# Substitutions in a nanobody directed at a methyl-accepting chemotaxis protein

An isoleucine sat at the centre of the site studied here, in a largely hydrophobic strand near the C-terminus of a methyl-accepting chemotaxis protein. The binder was a nanobody, and both chains were numbered sequentially, without an antibody numbering scheme.

Target sequence: MASISRVKERAEEQSSAMSDDQQSAIRMLANDLHRLNQSVMKAVDAGVSVELVRSARHHSEGNWGDLMIPVIVTQSR

Starting nanobody: QVQLQESGGGLVQPGGSLRLSCAASGSVKGILELGWYRQTPGNQRELVATIDKDGRLNYADSLKGRFTISRENAENTVYLQMNSLKPEDTAIYYCKYLLRYSEDVNIAYWGQGTQVTVSS

Co-folded model of the target and the binder:
Amino acid sequence: MASISRVKERAEEQSSAMSDDQQSAIRMLANDLHRLNQSVMKAVDAGVSVELVRSARHHSEGNWGDLMIPVIVTQSR
Amino acid sequence: QVQLQESGGGLVQPGGSLRLSCAASGSVKGILELGWYRQTPGNQRELVATIDKDGRLNYADSLKGRFTISRENAENTVYLQMNSLKPEDTAIYYCKYLLRYSEDVNIAYWGQGTQVTVSS
């Protein structure tokens, strides 16, 4: 009876101002950002300098979001 | 790999002119933007001029048309013509080559810098 479904149901009640699809997209974004940050740290640990730069802005139905691209930065020596 | 060689800096009197050059050697492919930046002690590197792959130019407003960026396609070289130089133009000038590294990643190469000194 008590299960992971109960936790999911409570989260949905607390987030009633947003739809299930919106909440899922936000969660996916947070997870992907975490993985990206780990990848950036691994690149730095391997000796690569990286900047994340906005490459474009996506627009849809009055909403928008920034799209990023990594730029490897090399120093002249 | 890309190696940048800057040249053309030096000491010049106010009102004088200099032409900076930045030659790239190695595997120069996928140029997205070429540019010149400058830096004075204690300050951040600031934009001077850029030219993108479509030939679009961008200049810092403070230059008042005194500087011209240009590109020599056959030689992988970018130039900065600096006219009517003022003491405030004294700085280290850096070239930057922005290239496509892969479909979703770019790479920026910076030159070592060349000193320009405008003394009265």
């Amino acid at each position: 009876m008590a299960s992971i479904s109960r936790v999911k149901e409570r989260a949905e009640e607390q987030s009633s101002a947003m739809s299930d699809d919106q909440q899922s997209a936000i969660r996916m974004l947070a997870n992907d950002l975490h993985r990206l940050n780990q990848s950036v740290m691994k690149a730095v640990d391997a000796g690569v300098s990286v900047e994340l730069v906005r490459s474009a802005r996506h627009h849809s139905e009055g909403n928008w979001g920034d799209l990023m691209i990594p730029v490897i930065v090399t120093q002249s020596r | 790999q890309v190696q940048l060689q800057e040249s053309g800096g030096g000491l010049v009197q106010p009102g004088g002119s200099l032409r900076l050059s930045c030659a790239a050697s190695g595997s120069v492919k996928g140029i997205l933007e070429l540019g010149w930046y400058r830096q004075t002690p204690g300050n951040q590197r600031e934009l001077v001029a850029t030219i993108d792959k479509d030939g679009r130019l961008n200049y810092a407003d403070s230059l008042k048309g005194r500087f011209t960026i240009s590109r020599e396609n056959a030689e992988n070289t970018v130039y900065l013509q600096m006219n009517s130089l003022k003491p405030e133009d004294t700085a280290i000038y850096y070239c930057k080559y922005l290239l496509r590294y892969s479909e979703d990643v770019n790479i920026a190469y910076w030159g070592q810098g060349t000193q320009v000194t405008v003394s009265s």

All structures and outcomes were computed, and no affinity was measured.

In the starting model, the nanobody's CDR3 loop lay alongside the target strand, with backbone hydrogen bonds from binder N106 to target P70 and I72, and from binder A108 to I72 and T74. Binder Y101, V105 and I107 gathered around target I72, while Y109 rested against T74. Each design was made from, and compared with, the best sequence so far, called the reference. All substitutions were in the binder.

## 1. V105→W/A108→Y

This design was predicted to bind far worse, and no reliable complex emerged. V105 had touched target P70 and I72, while A108 paired with the strand. Either large aromatic side chain may have obstructed that close approach.

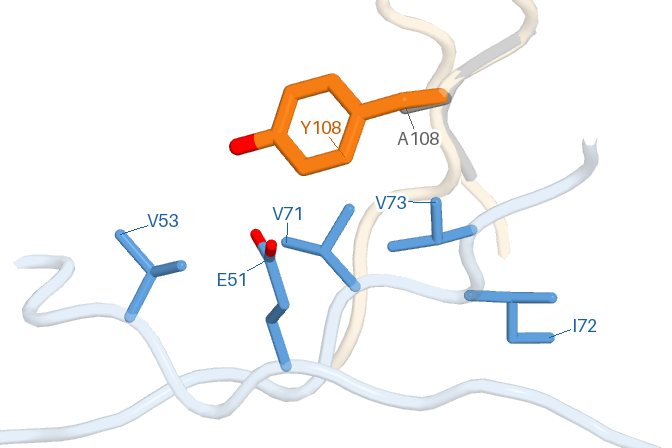
A108→Y laid onto the reference pose near target V71, I72 and V73, with the old side chain gray, the new one orange and target residues blue. The close-ups each come from a single predicted structure, whose polar contacts are dashed; only those that persist from model to model count as bonds in the text.

## 2. L98→W/V105→F

With L98→W/V105→F, predicted affinity fell sharply. L98, in CDR3, had only grazed target V71, and V105 had lain against P70 and I72. Added bulk was a plausible cause, but the model was too uncertain to locate a clash.

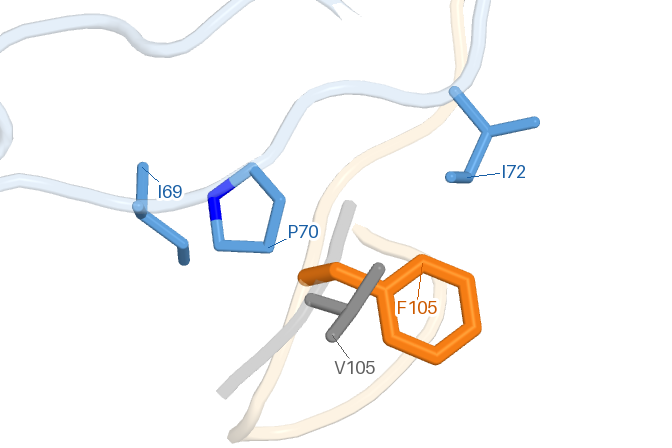
V105→F beside target I69, P70 and I72.

## 3. L98→A/I107→L

This pair was also predicted to bind much worse, with no dependable placement. Alanine may have removed support for the loop, or leucine may have fitted poorly where I107 had met target I72 and T74.

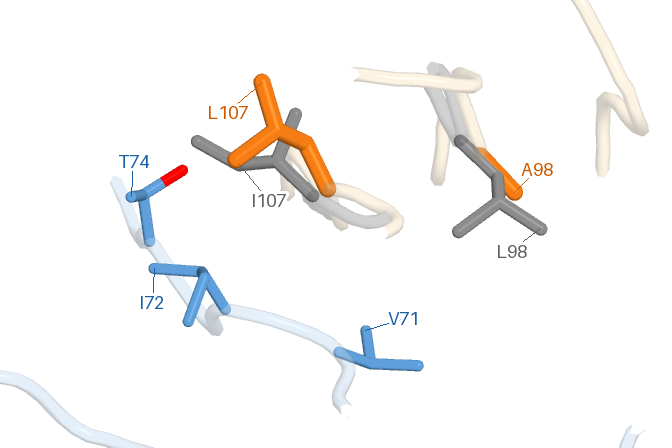
I107→L and L98→A with target V71, I72 and T74.

## 4. L98→R/I107→N

Predicted affinity dropped steeply for this design, which again lacked a credible binding mode. It put a charge near target V71 and an amide where isoleucine had touched I72 and T74. The effects could not be separated, although L98 had now changed in three poorly rated designs.

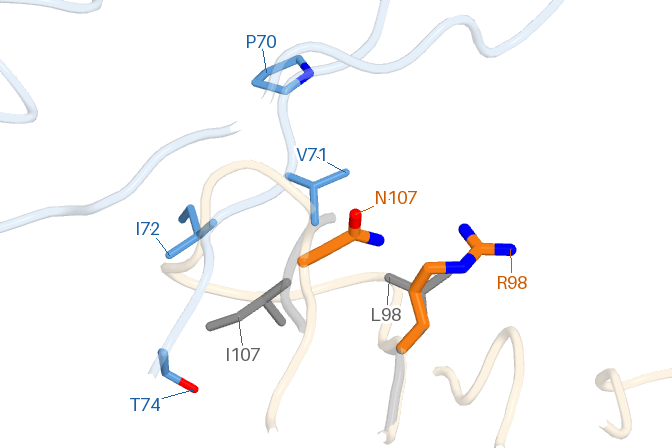
I107→N and L98→R laid onto the reference pose, with target P70, V71, I72 and T74.

## 5. D104→N/N106→G

These substitutions left predicted affinity about unchanged, and the reference stayed. Position 104 still only brushed target I69 and P70. Glycine kept the backbone bonds to P70 and I72 but lost the contact with V71, which binder L98 now met more closely, perhaps in compensation.

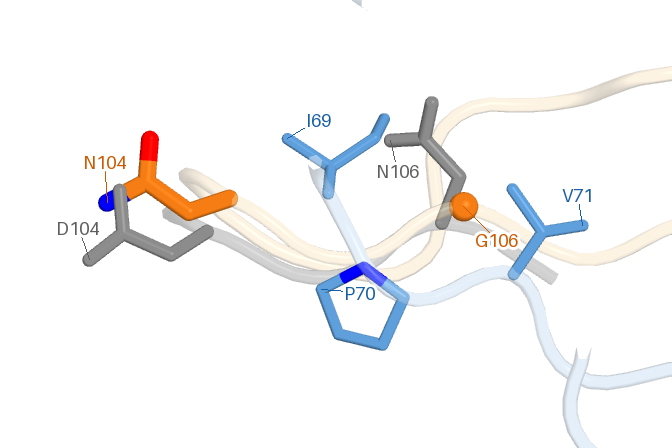
N106→G and D104→N near target I69, P70 and V71.

## 6. D104→M/N106→L

This design was predicted to bind better and became the reference. L106 preserved the backbone pairing and lay against target I69 as well as V71, whereas M104 remained peripheral. A leucine meeting these aliphatic side chains was the likelier source of the gain, though it was not tested alone.

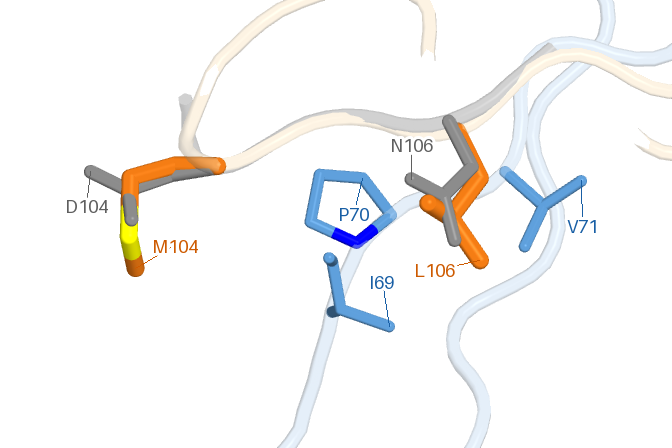
N106→L and D104→M near target I69, P70 and V71.

## 7. L98→F/L106→F

The two phenylalanines brought a large fall in predicted affinity, and the binder could not be placed with confidence. Both replaced leucines lying near target V71, so the rigid rings may have crowded that surface or disturbed the loop.

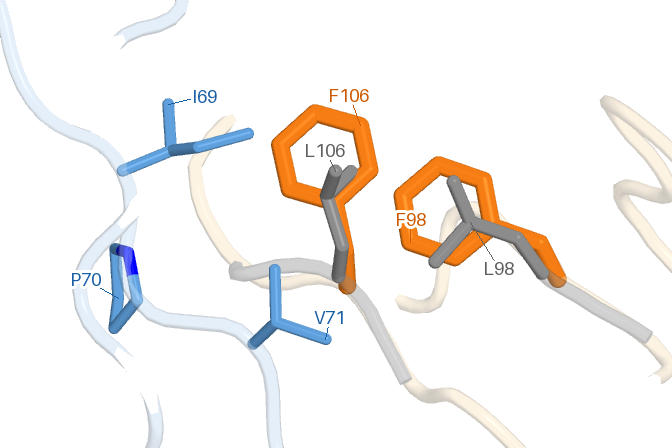
L106→F and L98→F with target I69, P70 and V71.

## 8. Y101→F/I107→M

Predicted affinity held level with this pair, which was not kept. F101 had no stable contact with the target, M107 touched I72 but no longer T74, and binder V105 left P70. The contacts did not explain why these losses cost so little.

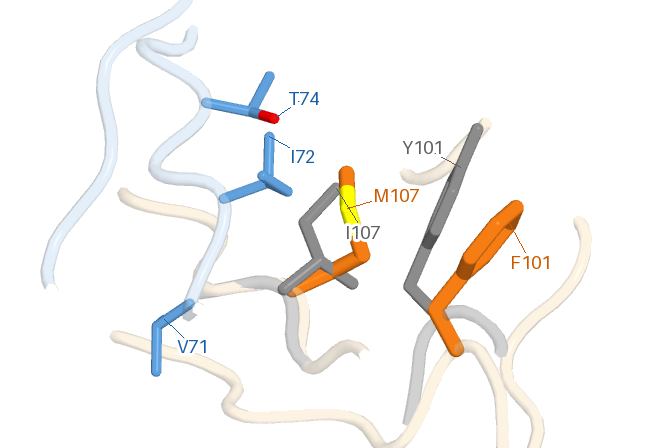
I107→M and Y101→F with target V71, I72 and T74.

## 9. L106→I/A108→S

Here the binder was predicted to bind far worse, with no trustworthy complex. Both positions had supplied backbone bonds to the target strand. Branching next to the backbone at 106, or a hydroxyl at 108, may have upset that pairing.

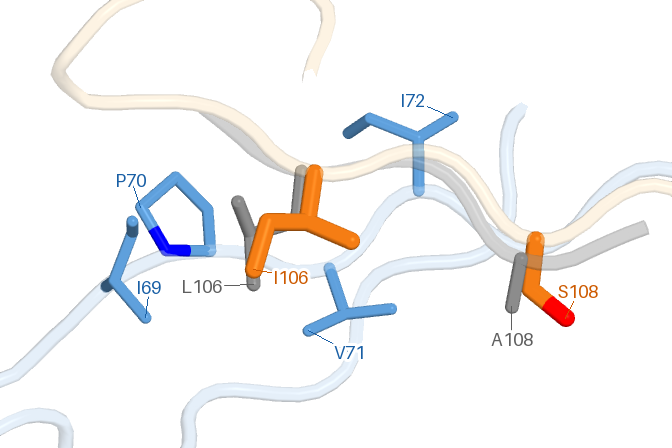
L106→I and A108→S along target I69, P70, V71 and I72.

## 10. M104→V/I107→V

The double valine design was predicted to bind worse. Position 104 stayed marginal, the shorter V107 reached target I72 but not T74, and binder Y101 lost I72. Thinner coverage of I72 may have contributed.

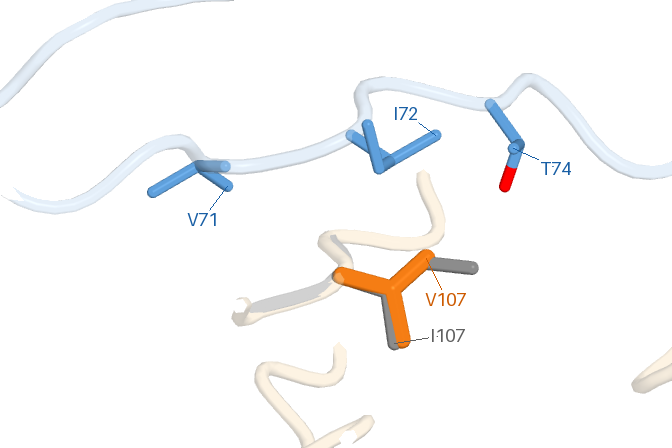
I107→V beside target V71, I72 and T74.

## 11. Y101→D

Predicted affinity fell with Y101→D alone. Aspartate did not maintain the contact with target I72, and binder V105 lost P70. Design 8 had absorbed the same losses, suggesting that the missing ring or the new charge mattered more.

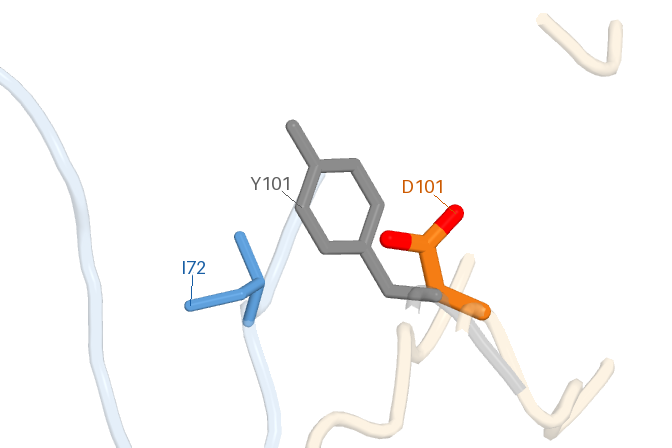
Y101→D near target I72.

## 12. M104→D/I107→N

Predicted affinity rose, making this design the reference. The restored D104 hardly met the target. N107 touched target I72 but not T74, and one bond from the binder's A108 backbone to T74 disappeared, so the contacts did not account for the gain. Asparagine was nevertheless acceptable here, which cast suspicion on L98→R in design 4.

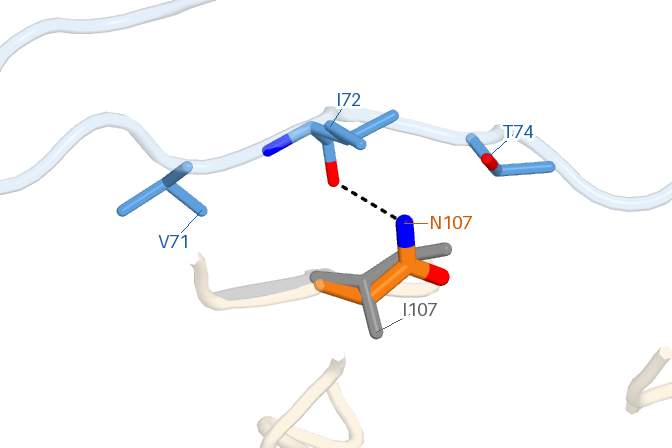
I107→N beside target V71, I72 and T74.

## 13. Y101→N

This single substitution was predicted to bind far worse and gave no convincing complex. Tyrosine had lain against target I72. Since neutral asparagine fared poorly as well as aspartate, loss of the ring was a better common explanation than charge, perhaps because the ring shaped the loop.

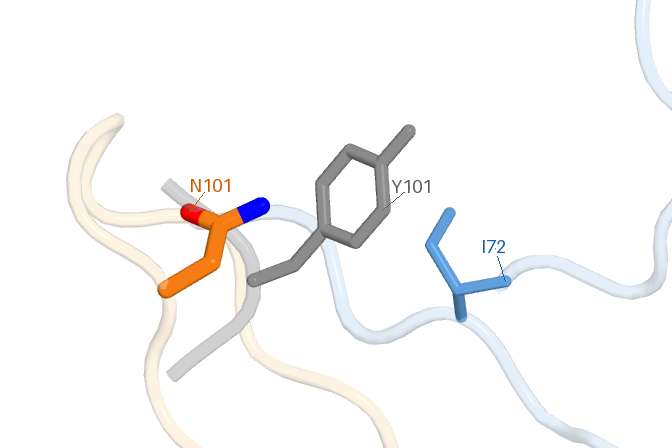
Y101→N near target I72.

## 14. V105→M/A108→I

This pair lowered predicted affinity. I108 kept its backbone bonds and gained contact with target V71 and V73, while framework residues R45 and W110 formed hydrogen bonds to target Q75 and S76. However, M105 lost P70 and binder Y101 lost I72, which may have outweighed the additions.

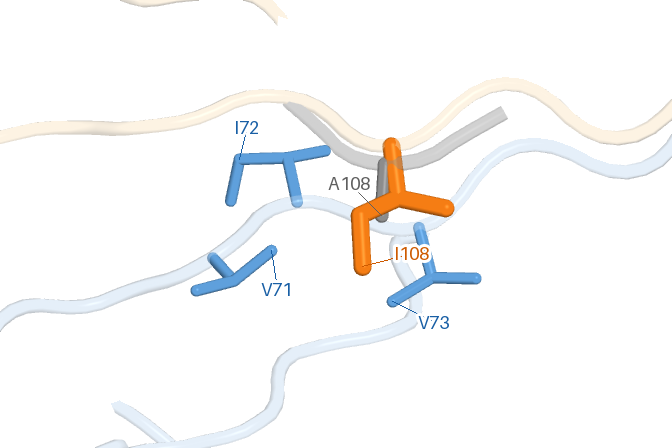
A108→I beside target V71, I72 and V73.

## 15. Y101→F/V105→I

The design was predicted to bind about as well as the reference, which was retained. F101 had no lasting target contact, I105 touched target I72 but not P70, and the binder's W110 backbone bonded to S76. Phenylalanine was again tolerated, consistent with a role for the ring itself.

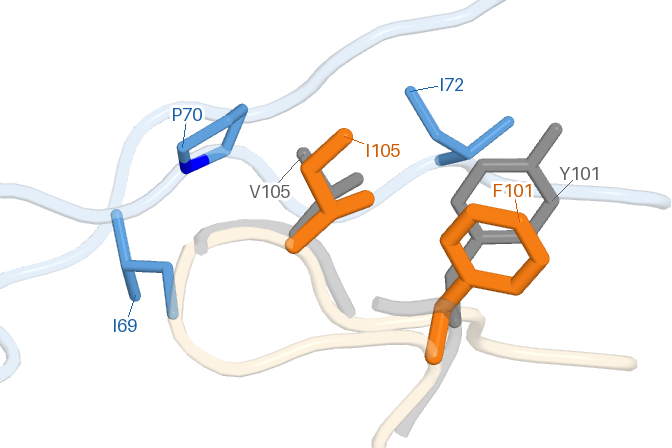
V105→I and Y101→F with target I69, P70 and I72.

## 16. D104→I/L106→Y

Predicted affinity fell far below the reference, and the binding mode was unresolved. D104 had been peripheral, whereas L106 had fitted against target I69 and V71. As in design 7, an aromatic residue at 106 may have been too large, though neither case isolated it.

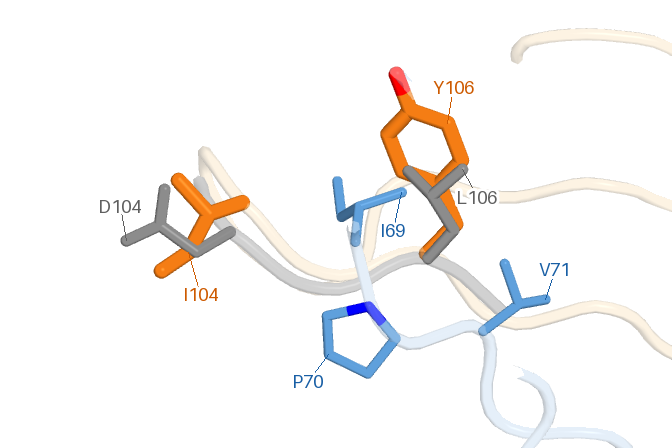
L106→Y and D104→I near target I69, P70 and V71.

## 17. N107→T

With threonine at 107, the binder was predicted to bind worse. Its side chain hydrogen-bonded to the backbone of target I72 instead of resting against that residue, and binder Y101 also lost I72. The new bond apparently did not repay the lost packing.

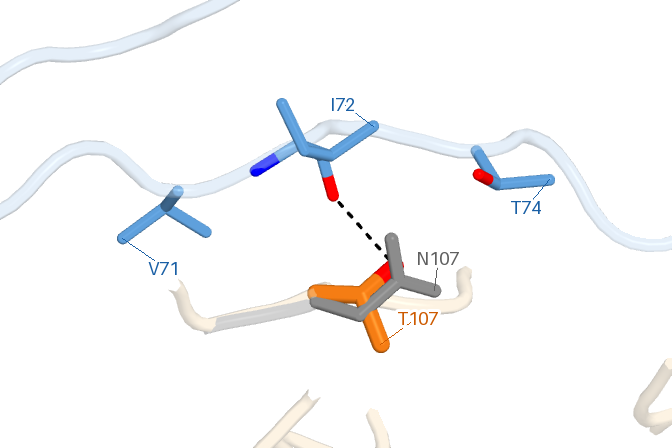
N107→T beside target V71, I72 and T74.

## 18. N107→H

Histidine at the same position raised predicted affinity and was carried forward. It kept the contact with target I72 and added a hydrogen bond to T74, as suits a flat ring bearing polar nitrogens. In the framework, R45 bonded to target Q75 and W110 to S76, while L4 lost its backbone bond to S76. The R45 and W110 bonds had also appeared in the weaker design 14, pointing to histidine's own contacts as the likelier cause.

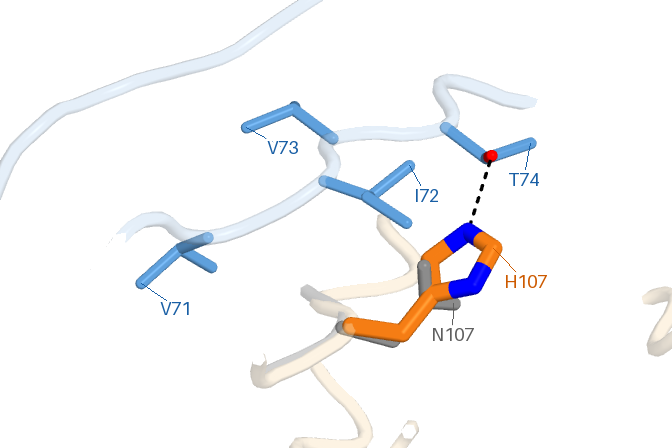
N107→H with target V71, I72, V73 and T74.

## 19. L106→I

This isomeric substitution was predicted to bind worse and was discarded. I106 kept the backbone bonds and the contacts with target I69 and V71, but binder Y101 lost I72, V105 lost P70, and H107 lost its bond to T74. Branching beside the backbone may have shifted the neighbouring residues, and may also have contributed in design 9.

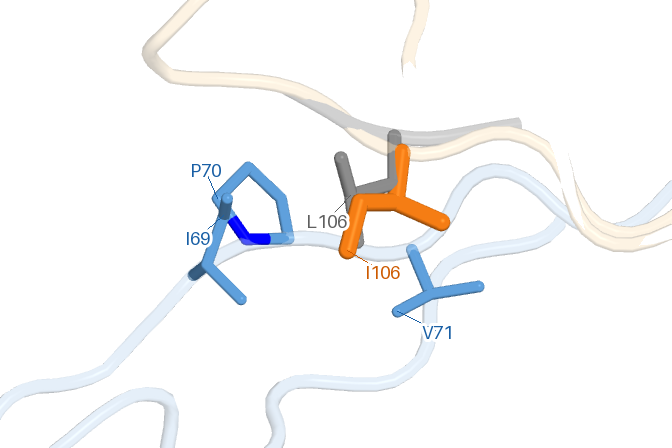
L106→I beside target I69, P70 and V71.

## The resulting interface

Design 18 was the best overall, differing from the start by N106→L/I107→H. It was predicted to bind far better than the starting nanobody, with moderate confidence in the modelled interface.

Final nanobody: QVQLQESGGGLVQPGGSLRLSCAASGSVKGILELGWYRQTPGNQRELVATIDKDGRLNYADSLKGRFTISRENAENTVYLQMNSLKPEDTAIYYCKYLLRYSEDVLHAYWGQGTQVTVSS

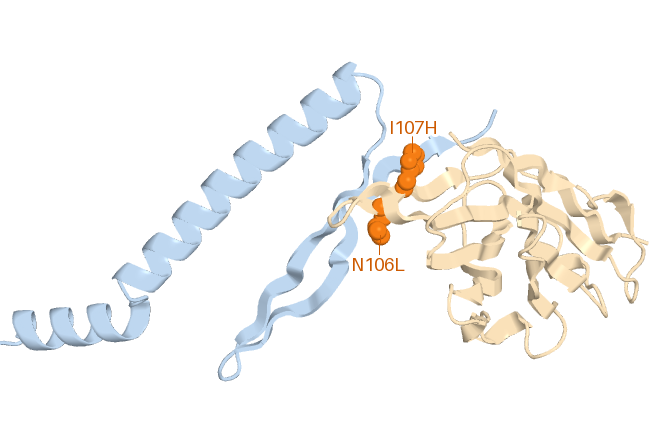
The whole final complex, with the target pale blue, the binder pale orange and side chains that differ from the start as orange spheres.

The predictions favored a binder that paired with the target strand through the backbones of residues 106 and 108, with framework residues W110, G111 and Q112 continuing the interface across target T74 to R77. Leucine suited binder position 106, against target I69 and V71. Histidine suited 107, where it met both hydrophobic I72 and polar T74. An aromatic ring at 101 and valine or possibly isoleucine at 105 completed the preferred surroundings of I72, while peripheral position 104 accepted several side chains.

The predictions disfavored small polar residues at 101, isoleucine at 106 and threonine at 107. Replacing L98 or A108, or placing aromatics at 105 or 106, always accompanied a loss, although these changes were tested only in pairs. On that evidence, L98 and A108 were best left in place and bulky rings kept out of positions 105 and 106.